Side-chain changes in a minibinder for a DUF982 domain-containing protein

The target was a DUF982 domain-containing protein, or possibly one domain of it, with this sequence: MRDEQFDVPVVIESGRTGQLLTVTGTVQAASLLVDKWPQAKRGPKYRSALKAMMDAMEQRRAVGTARRAFTAAAREAHVFVGEDRH

The starting design was a minibinder of 92 residues: SIVEMQLEQEIELINKAVRATKDPLARRFLRVSRRYLYRLKRKGQRRALAKWIPIFSNPVKFILEMIENGGIEENFEDDAEEKAEEAADEAQ

This is the structural model for those sequences.
Amino acid sequence: MRDEQFDVPVVIESGRTGQLLTVTGTVQAASLLVDKWPQAKRGPKYRSALKAMMDAMEQRRAVGTARRAFTAAAREAHVFVGEDRH
Amino acid sequence: SIVEMQLEQEIELINKAVRATKDPLARRFLRVSRRYLYRLKRKGQRRALAKWIPIFSNPVKFILEMIENGGIEENFEDDAEEKAEEAADEAQ
């Protein structure tokens, strides 16, 4: 069990103010999905992403695959901004 | 120590939330979070504990608030299984 770091951080809008948040790992992503994710936007991609984060923390899924699932959830919720390659 | 007291309080909240929620995904998140915090304690990573305890507190309190607002519908048949899960998580 460990926090797996994303190879490329994911940038999302966070909160009602639209602040940008850089998401760098599976533990942070899972916490955001539970706490900060828009309730109206918790659809199938949201559930798959949360499962993928926990799978990656348990070393049952590649962290890159989990990051892709998180990105899909962010797109589903219309909070995806981009990737921080720097 | 302050960090150890905060961890004990956080674990107690997580355990309460696991017993109170029926959603398997929320229960898994709570168990994974508990296991991660115990791993940090076991490895002596006090700085990481101080960082992650408050970050996990927000989602745990959110789950408890949702249960409280929607009423408490627990299945008490799982108490023995829950205690076994707590012990397994603590040992990891």
């Amino acid at each position: 069990m460990r926090d797996e770091q994303f190879d490329v951080p994911v940038v999302i809008e966070s909160g009602r103010t639209g602040q940008l948040l850089t998401v760098t790992g599976t533990v942070q992503a899972a916490s955001l999905l539970v706490d900060k994710w828009p309730q109206a936007k918790r659809g199938p991609k949201y559930r798959s992403a949360l499962k993928a984060m926990m799978d990656a923390m348990e070393q049952r899924r590649a962290v890159g695959t989990a990051r892709r699932a998180f990105t899909a959830a962010a797109r589903e919720a219309h909070v995806f901004v981009g990737e921080d390659r720097h | 120590s302050i960090v150890e007291m905060q961890l004990e309080q956080e674990i107690e909240l997580i355990n309460k939330a696991v017993r109170a929620t029926k959603d398997p995904l929320a229960r898994r998140f709570l168990r994974v979070s508990r296991r991660y915090l115990y791993r940090l304690k076991r490895k002596g990573q006090r700085r990481a504990l101080a960082k992650w305890i408050p970050i996990f507190s927000n989602p745990v309190k959110f789950i408890l608030e949702m249960i409280e607002n929607g009423g408490i519908e627990e299945n008490f048949e799982d108490d023995a299984e829950e205690k076994a899960e707590e012990a397994a998580d603590e040992a990891q």

Binding effects and structures alike came from a model, so experiments might tell a different story.

The site had a hydrophobic middle, formed by target V27, A30, V34, L50, M54 and M57, all in helices. Around it lay polar target residues such as S31, D35, D55 and E58, and the loop from M1 to D3. Helix 2 of the binder lay across this surface, presenting L25, R28, F29, V32, R35, Y36 and R39. From helix 3, binder W52, I55, F56, P59 and I63 met the target's stretch from V27 to D35. Each candidate was made from, and compared with, the best design up to that point, which we will call the working design.

The first candidate carried F62K, in helix 3, and predicted affinity increased. The phenylalanine had only grazed target V34, D35, Q39 and R42. The lysine still brushed V34 and D35, while binder Y36 gained packing against target M1. A positive side chain plausibly suited this polar edge, near an aspartate, better than a ring did. F62K entered the working design.

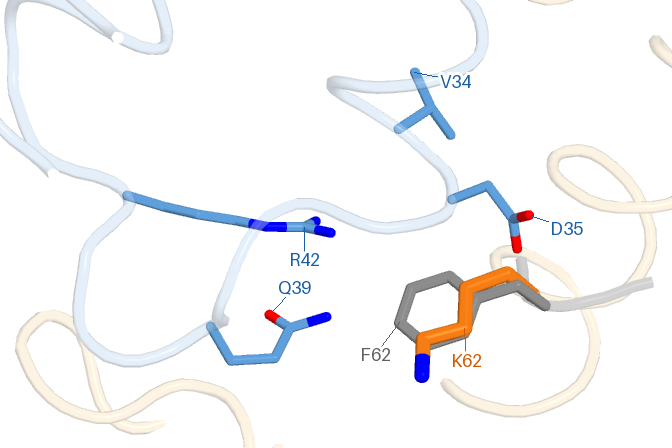
F62K beside target V34, D35, Q39 and R42, with the old side chain gray, the new one orange and target residues blue. In every panel, a dashed line is a polar contact in that particular model; the text follows the consensus of the predictions, so the two can differ.

V32F, in helix 2, was predicted to be deleterious. Valine had rested against target M1, M54 and M57, and phenylalanine lost M54 despite being larger. The rigid ring may have fitted poorly among these methionines, and valine stayed.

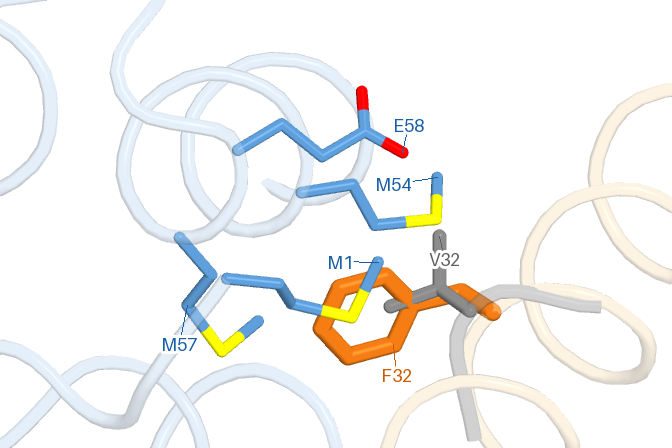
V32F with target M1, M54, M57 and E58.

Pairing D23W, in a binder loop, with F29W, in helix 2, gave a candidate less likely to bind, by the model. Position 23 gave up its salt bridge with target R47. W29 kept target A30 and V34 and added S31, but binder I55 lost its backbone hydrogen bond to that serine, and binder L25 left target M54. Either mutation could have been responsible, and neither was kept.

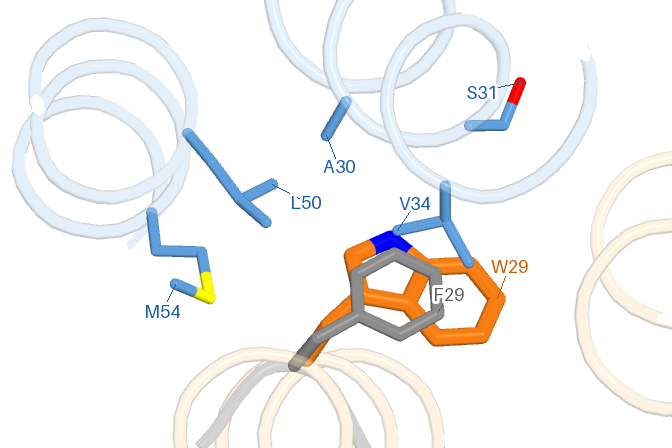
F29W with target A30, S31, V34, L50 and M54.

With R28Q, in helix 2, predicted affinity was about the same. Glutamine preserved the packing against target M54 but lost the salt bridges to target D55 and E58. Exposed charge pairs often add little, because water competes for them, and that may have applied here. The working design kept its arginine.

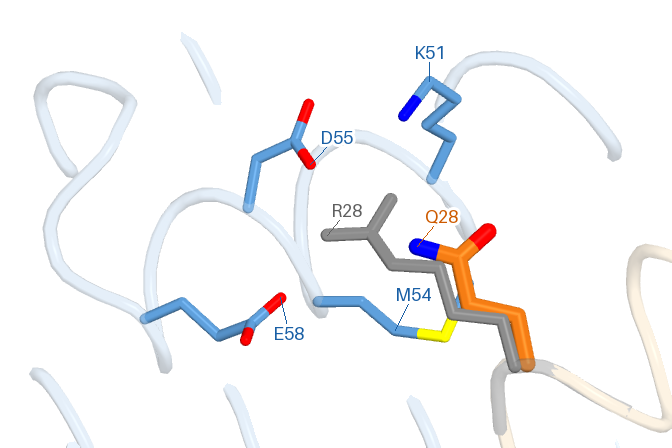
R28Q with target K51, M54, D55 and E58.

The loop mutation N75Y was predicted to be neutral. Asparagine had hardly reached target R42, whereas the new residue packed against it and hydrogen-bonded to both R42 and the backbone of target V34. Binder F76 also met target V34 and L50. However, binder D23 lost its salt bridge, and binder L25 came away from target R47 and M54. Gains and losses perhaps cancelled, and the mutation was set aside.

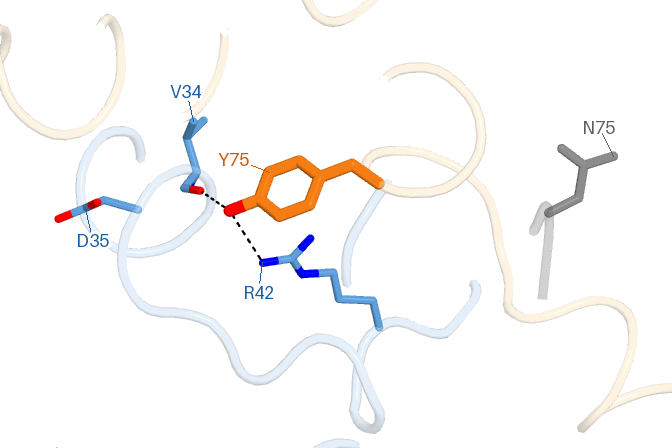
N75Y with target V34, D35 and R42, the old binder overlaid on the new pose.

D79N, also in a loop, left the binder about as likely to bind, by the model. Neither residue made lasting contact with the target, so removing this charge seemed to matter little. It was not adopted.

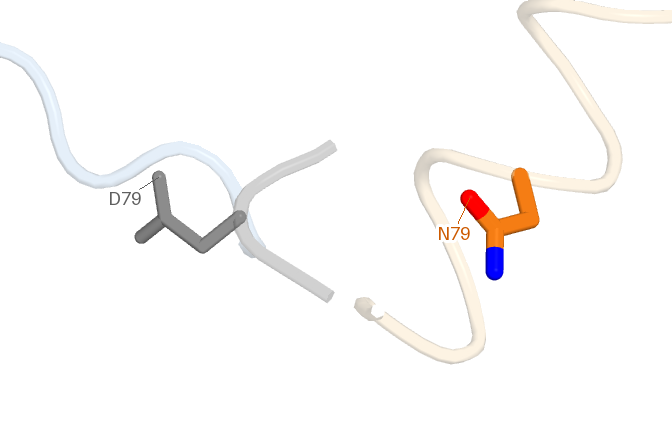
D79N, the old binder overlaid on the new pose, with no target residue near enough to draw.

With W52Y, in helix 3, predicted affinity increased greatly. Tryptophan had leaned on target V27. Tyrosine did too, and also packed against and hydrogen-bonded to target D3. Elsewhere, binder Y36 gained a hydrogen bond to the backbone of D3, and binder F29 and K62 settled against target M54 and D35, respectively. A smaller, more polar residue may have let the helices seat better. W52Y joined F62K in the working design.

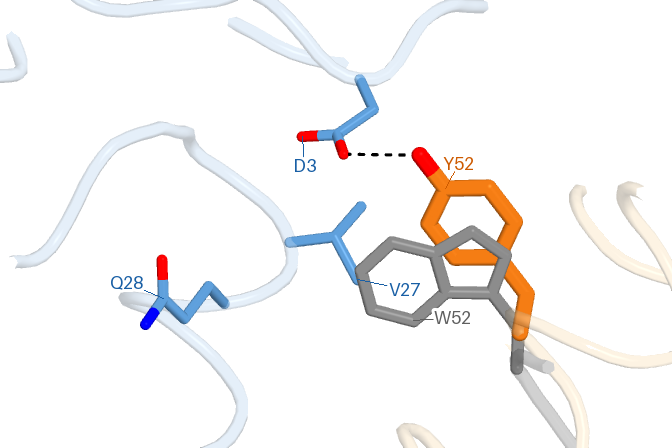
W52Y with target D3, V27 and Q28.

P59R, further along helix 3, was predicted to be strongly deleterious. Proline had nestled against target S31, V34 and D35, and arginine retained only S31. The binder shifted, so that its L25 left target K51 and its V32 and R35 left target M1, while new contacts formed around target M57 to Q59. There was probably too little room for so long a side chain, and proline remained.

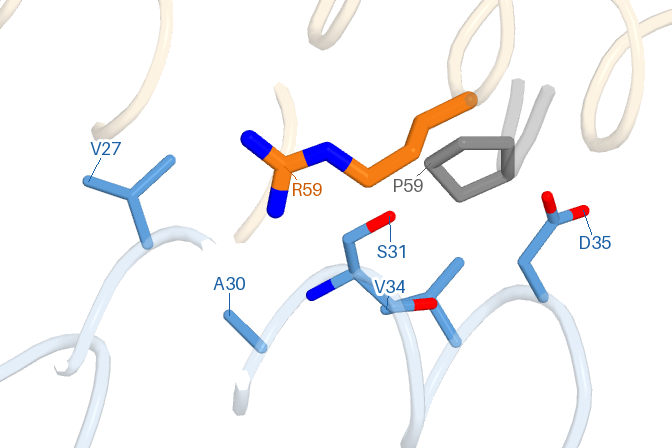
P59R with target V27, A30, S31, V34 and D35.

R39S, in helix 2, barely changed predicted affinity. Arginine had lain against target M1 and hydrogen-bonded to its backbone, while serine made no stable contact. That hold on the end of the target chain appeared dispensable. The working design was unchanged.

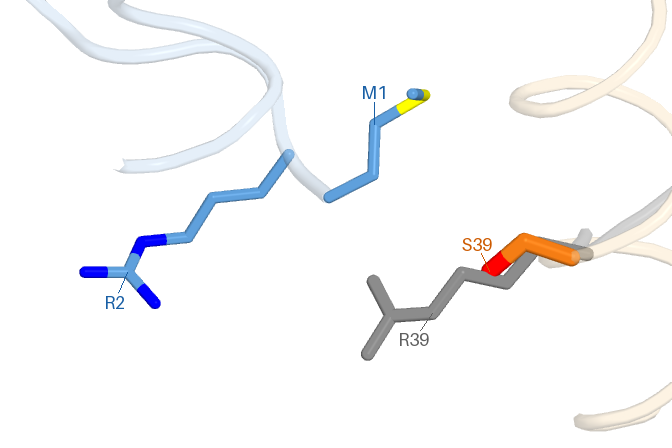
R39S with target M1 and R2.

P59A was predicted to be neutral. Alanine kept target S31 and V34 but not D35. Binder V32, R35 and Y36 lost their packing with target M1, while binder V32, R39 and Y52 picked up target E58, M57 and E4, respectively. A small side chain seemed sufficient here, although the mutation was not carried forward.

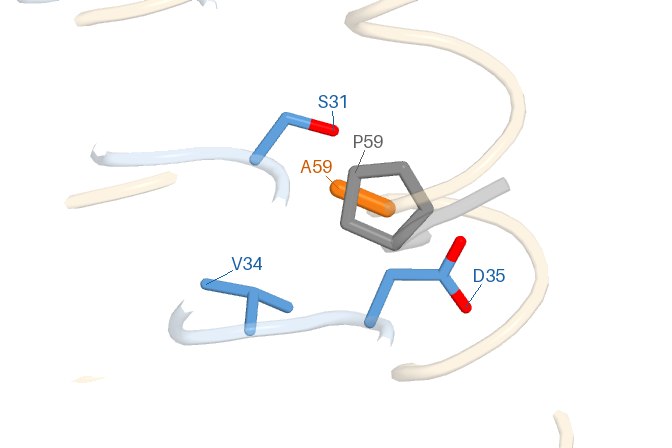
P59A with target S31, V34 and D35.

Predicted affinity decreased with Y36W, in helix 2. Tyrosine had contacted target M1, R2, D3 and M57. Tryptophan kept these and added target V27, but the hydrogen bond to the D3 backbone disappeared, and binder V32 lost target M1 and M57. The bigger ring may have pried its neighbour off the surface, and tyrosine stayed.

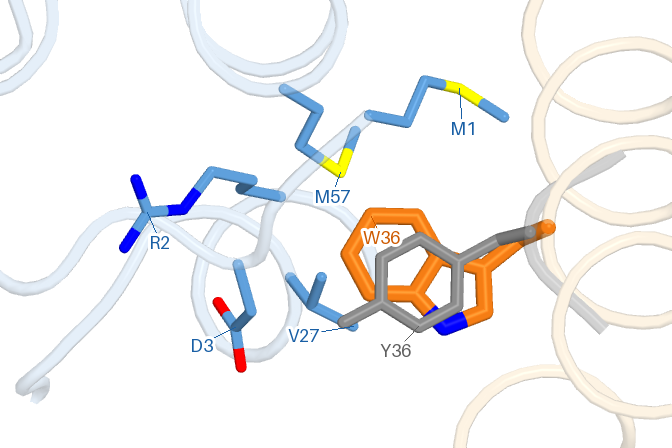
Y36W with target M1, R2, D3, V27 and M57.

The V32L candidate was about as likely to bind as the working design, by the model, and did not replace it. Leucine held target M1, M54 and M57 and reached E58, while binder F29 lost M54. Set beside V32F, this suggested that the position accepted aliphatic side chains more readily than an aromatic ring.

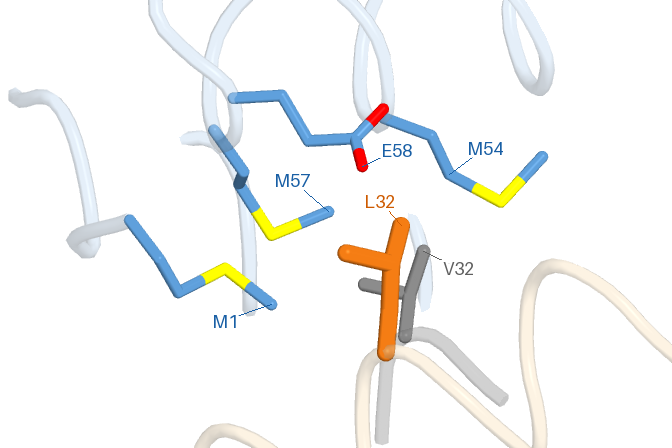
V32L with target M1, M54, M57 and E58.

Y36Q and R39F came together in helix 2, and predicted affinity decreased sharply. Of the tyrosine's contacts, glutamine retained only target R2, and F39 merely skimmed target M1, without the arginine's hydrogen bond. Loosening both holds on the target's loop may have been costly, but the two effects could not be separated. Both mutations were dropped.

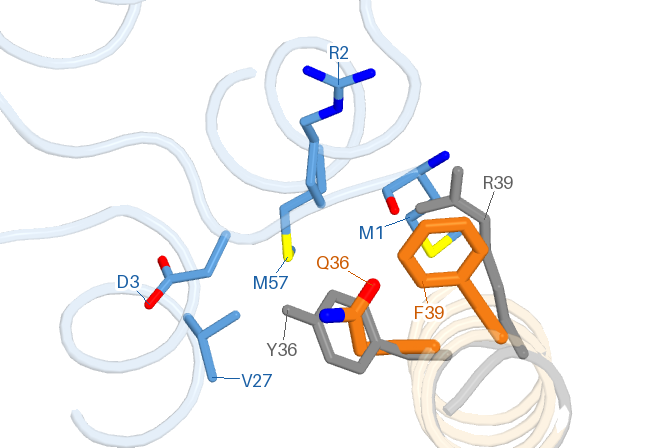
Y36Q and R39F with target M1, R2, D3, V27 and M57.

Y36L was predicted to be neutral. Leucine still lay against target M1 and R2 but gave up D3 and M57, and binder F29 lost target M54. The tyrosine's hydrogen bond thus looked optional, given a hydrophobic replacement of moderate size. The working design retained Y36.

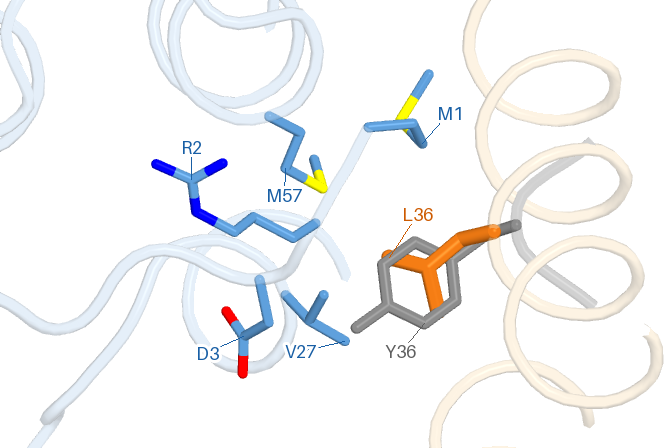
Y36L with target M1, R2, D3, V27 and M57.

F29L in helix 2, combined with I55D in helix 3, made the candidate far less likely to bind, by the model. F29 had covered target A30, V34 and M54, and I55 had made a backbone hydrogen bond to target S31. The candidate could not be placed reliably, so there were no new contacts to interpret. Less hydrophobic bulk or a new charge near the interface might have hurt, and the pair was discarded.

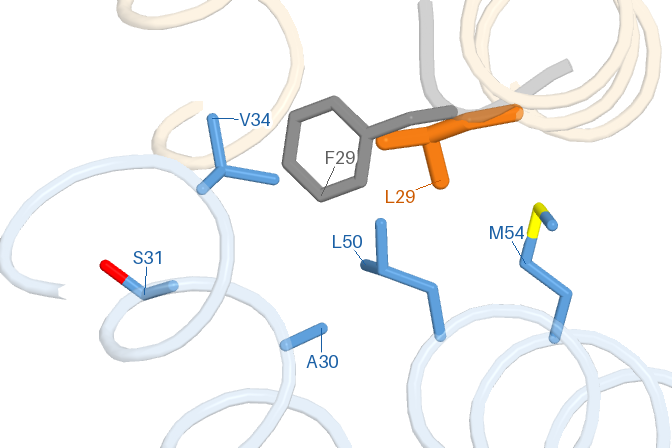
F29L with target A30, S31, V34, L50 and M54.

Predicted affinity held about steady with F56I, in helix 3. Both residues rested on target V27, suggesting that the ring was unnecessary. Helix 2 exchanged some contacts with target M1 and M54 for others at M57 to Q59. Phenylalanine stayed in the working design.

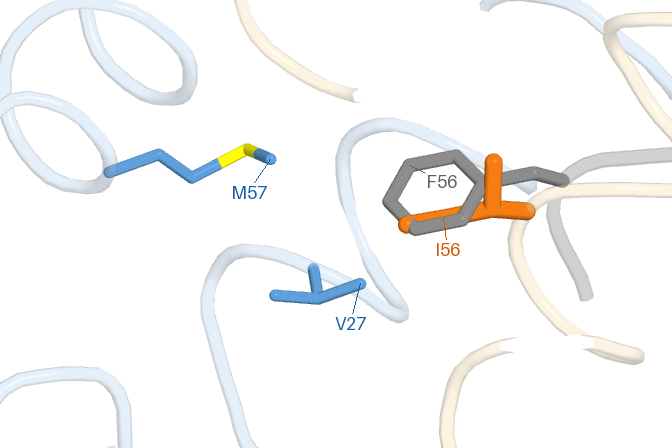
F56I with target V27 and M57.

Together, F29S and Y52F were predicted to be strongly deleterious. Serine removed the ring that had covered target A30, V34 and M54, and phenylalanine lacked the tyrosine's hydroxyl for bonding to target D3. Again no trustworthy pose emerged, and neither mutation was kept. Both unplaced candidates had lost F29, which cast suspicion on that loss without isolating it.

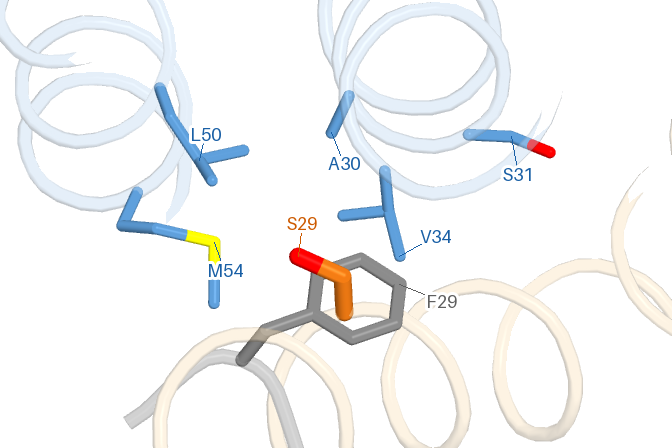
F29S with target A30, S31, V34, L50 and M54.

A candidate with D23M and P59V was much less likely to bind, by the model, and was set aside. Aspartate had by now only grazed target R47, and methionine found no steady partner. Valine kept target S31 and V34 but lost D35, and helix 2 shed contacts with target M1 and R2 while gaining others at M57 to Q59. These changes resembled those of the neutral P59A, so the contacts did not explain so large a drop.

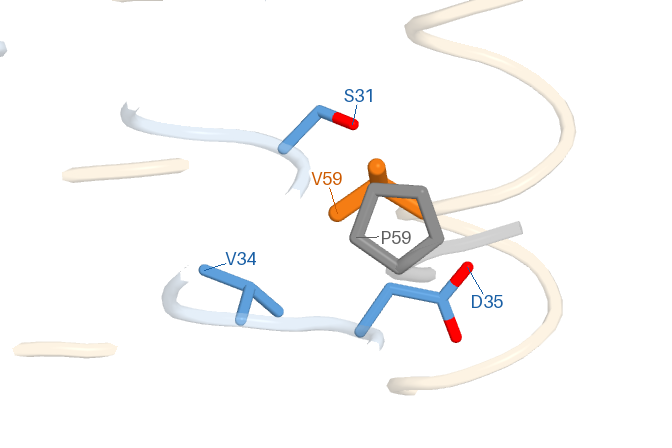
P59V with target S31, V34 and D35.

R39M with Y52N was predicted to be beneficial. M39 only brushed target M1, and N52 only brushed target V27, each losing its predecessor's hydrogen bond. Binder F29 lost target M54, and binder Y36 lost its bond to the target D3 backbone, although binder M66 gained packing against target Q39. The contacts did not account for the improvement, and neither mutation could be credited alone. Both entered the working design.

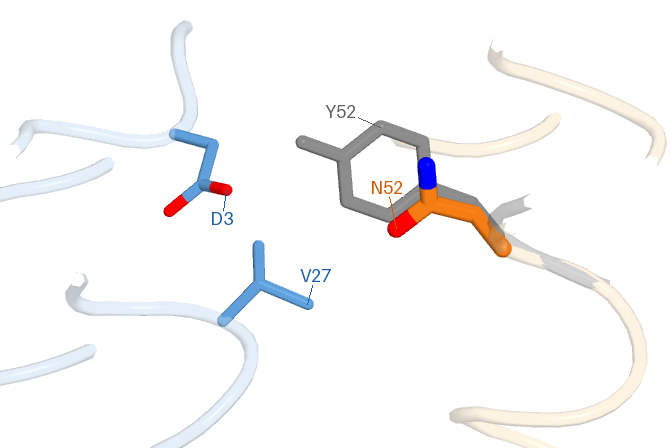
Y52N with target D3 and V27.

That candidate was the best of the series. It differed from the start by R39M, W52N and F62K, had a confidently modelled interface, and was far more likely to bind, by the model. Its sequence was: SIVEMQLEQEIELINKAVRATKDPLARRFLRVSRRYLYMLKRKGQRRALAKNIPIFSNPVKKILEMIENGGIEENFEDDAEEKAEEAADEAQ

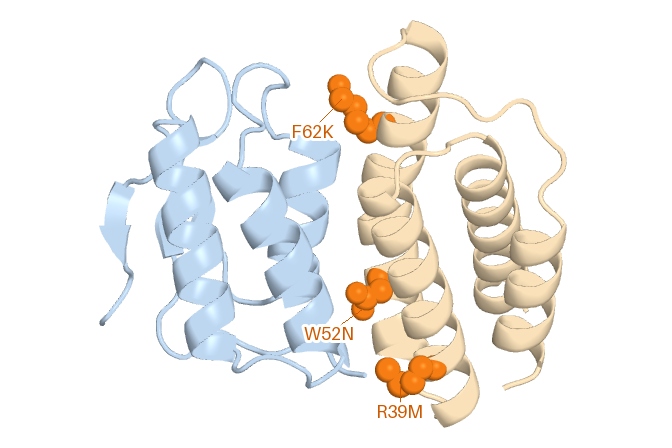
The whole final complex, target pale blue and binder pale orange, with side chains that differ from the start as orange spheres.

So what did this target want from a binder? The predictions favored two helices carrying a largely hydrophobic interface. On helix 2, binder L25 met target R47, L50 and K51, and binder F29 covered target A30 and V34. Valine or leucine suited position 32 among the target's methionines, and tyrosine or leucine suited position 36 against its loop. On helix 3, binder I55 bonded through the backbone to target S31, phenylalanine or isoleucine at 56 covered target V27, and proline or alanine at 59 joined binder I63 against target V34.

At the edges, the predictions favored lysine at binder position 62 and a polar residue smaller than tryptophan at 52, while the arginines at 28 and 39 were each replaceable. They argued against extra bulk in the form of phenylalanine at 32, tryptophan at 36 or arginine at 59. They also counselled caution with binder F29 and D23, since every candidate that replaced either lost predicted affinity, though always in company with another mutation.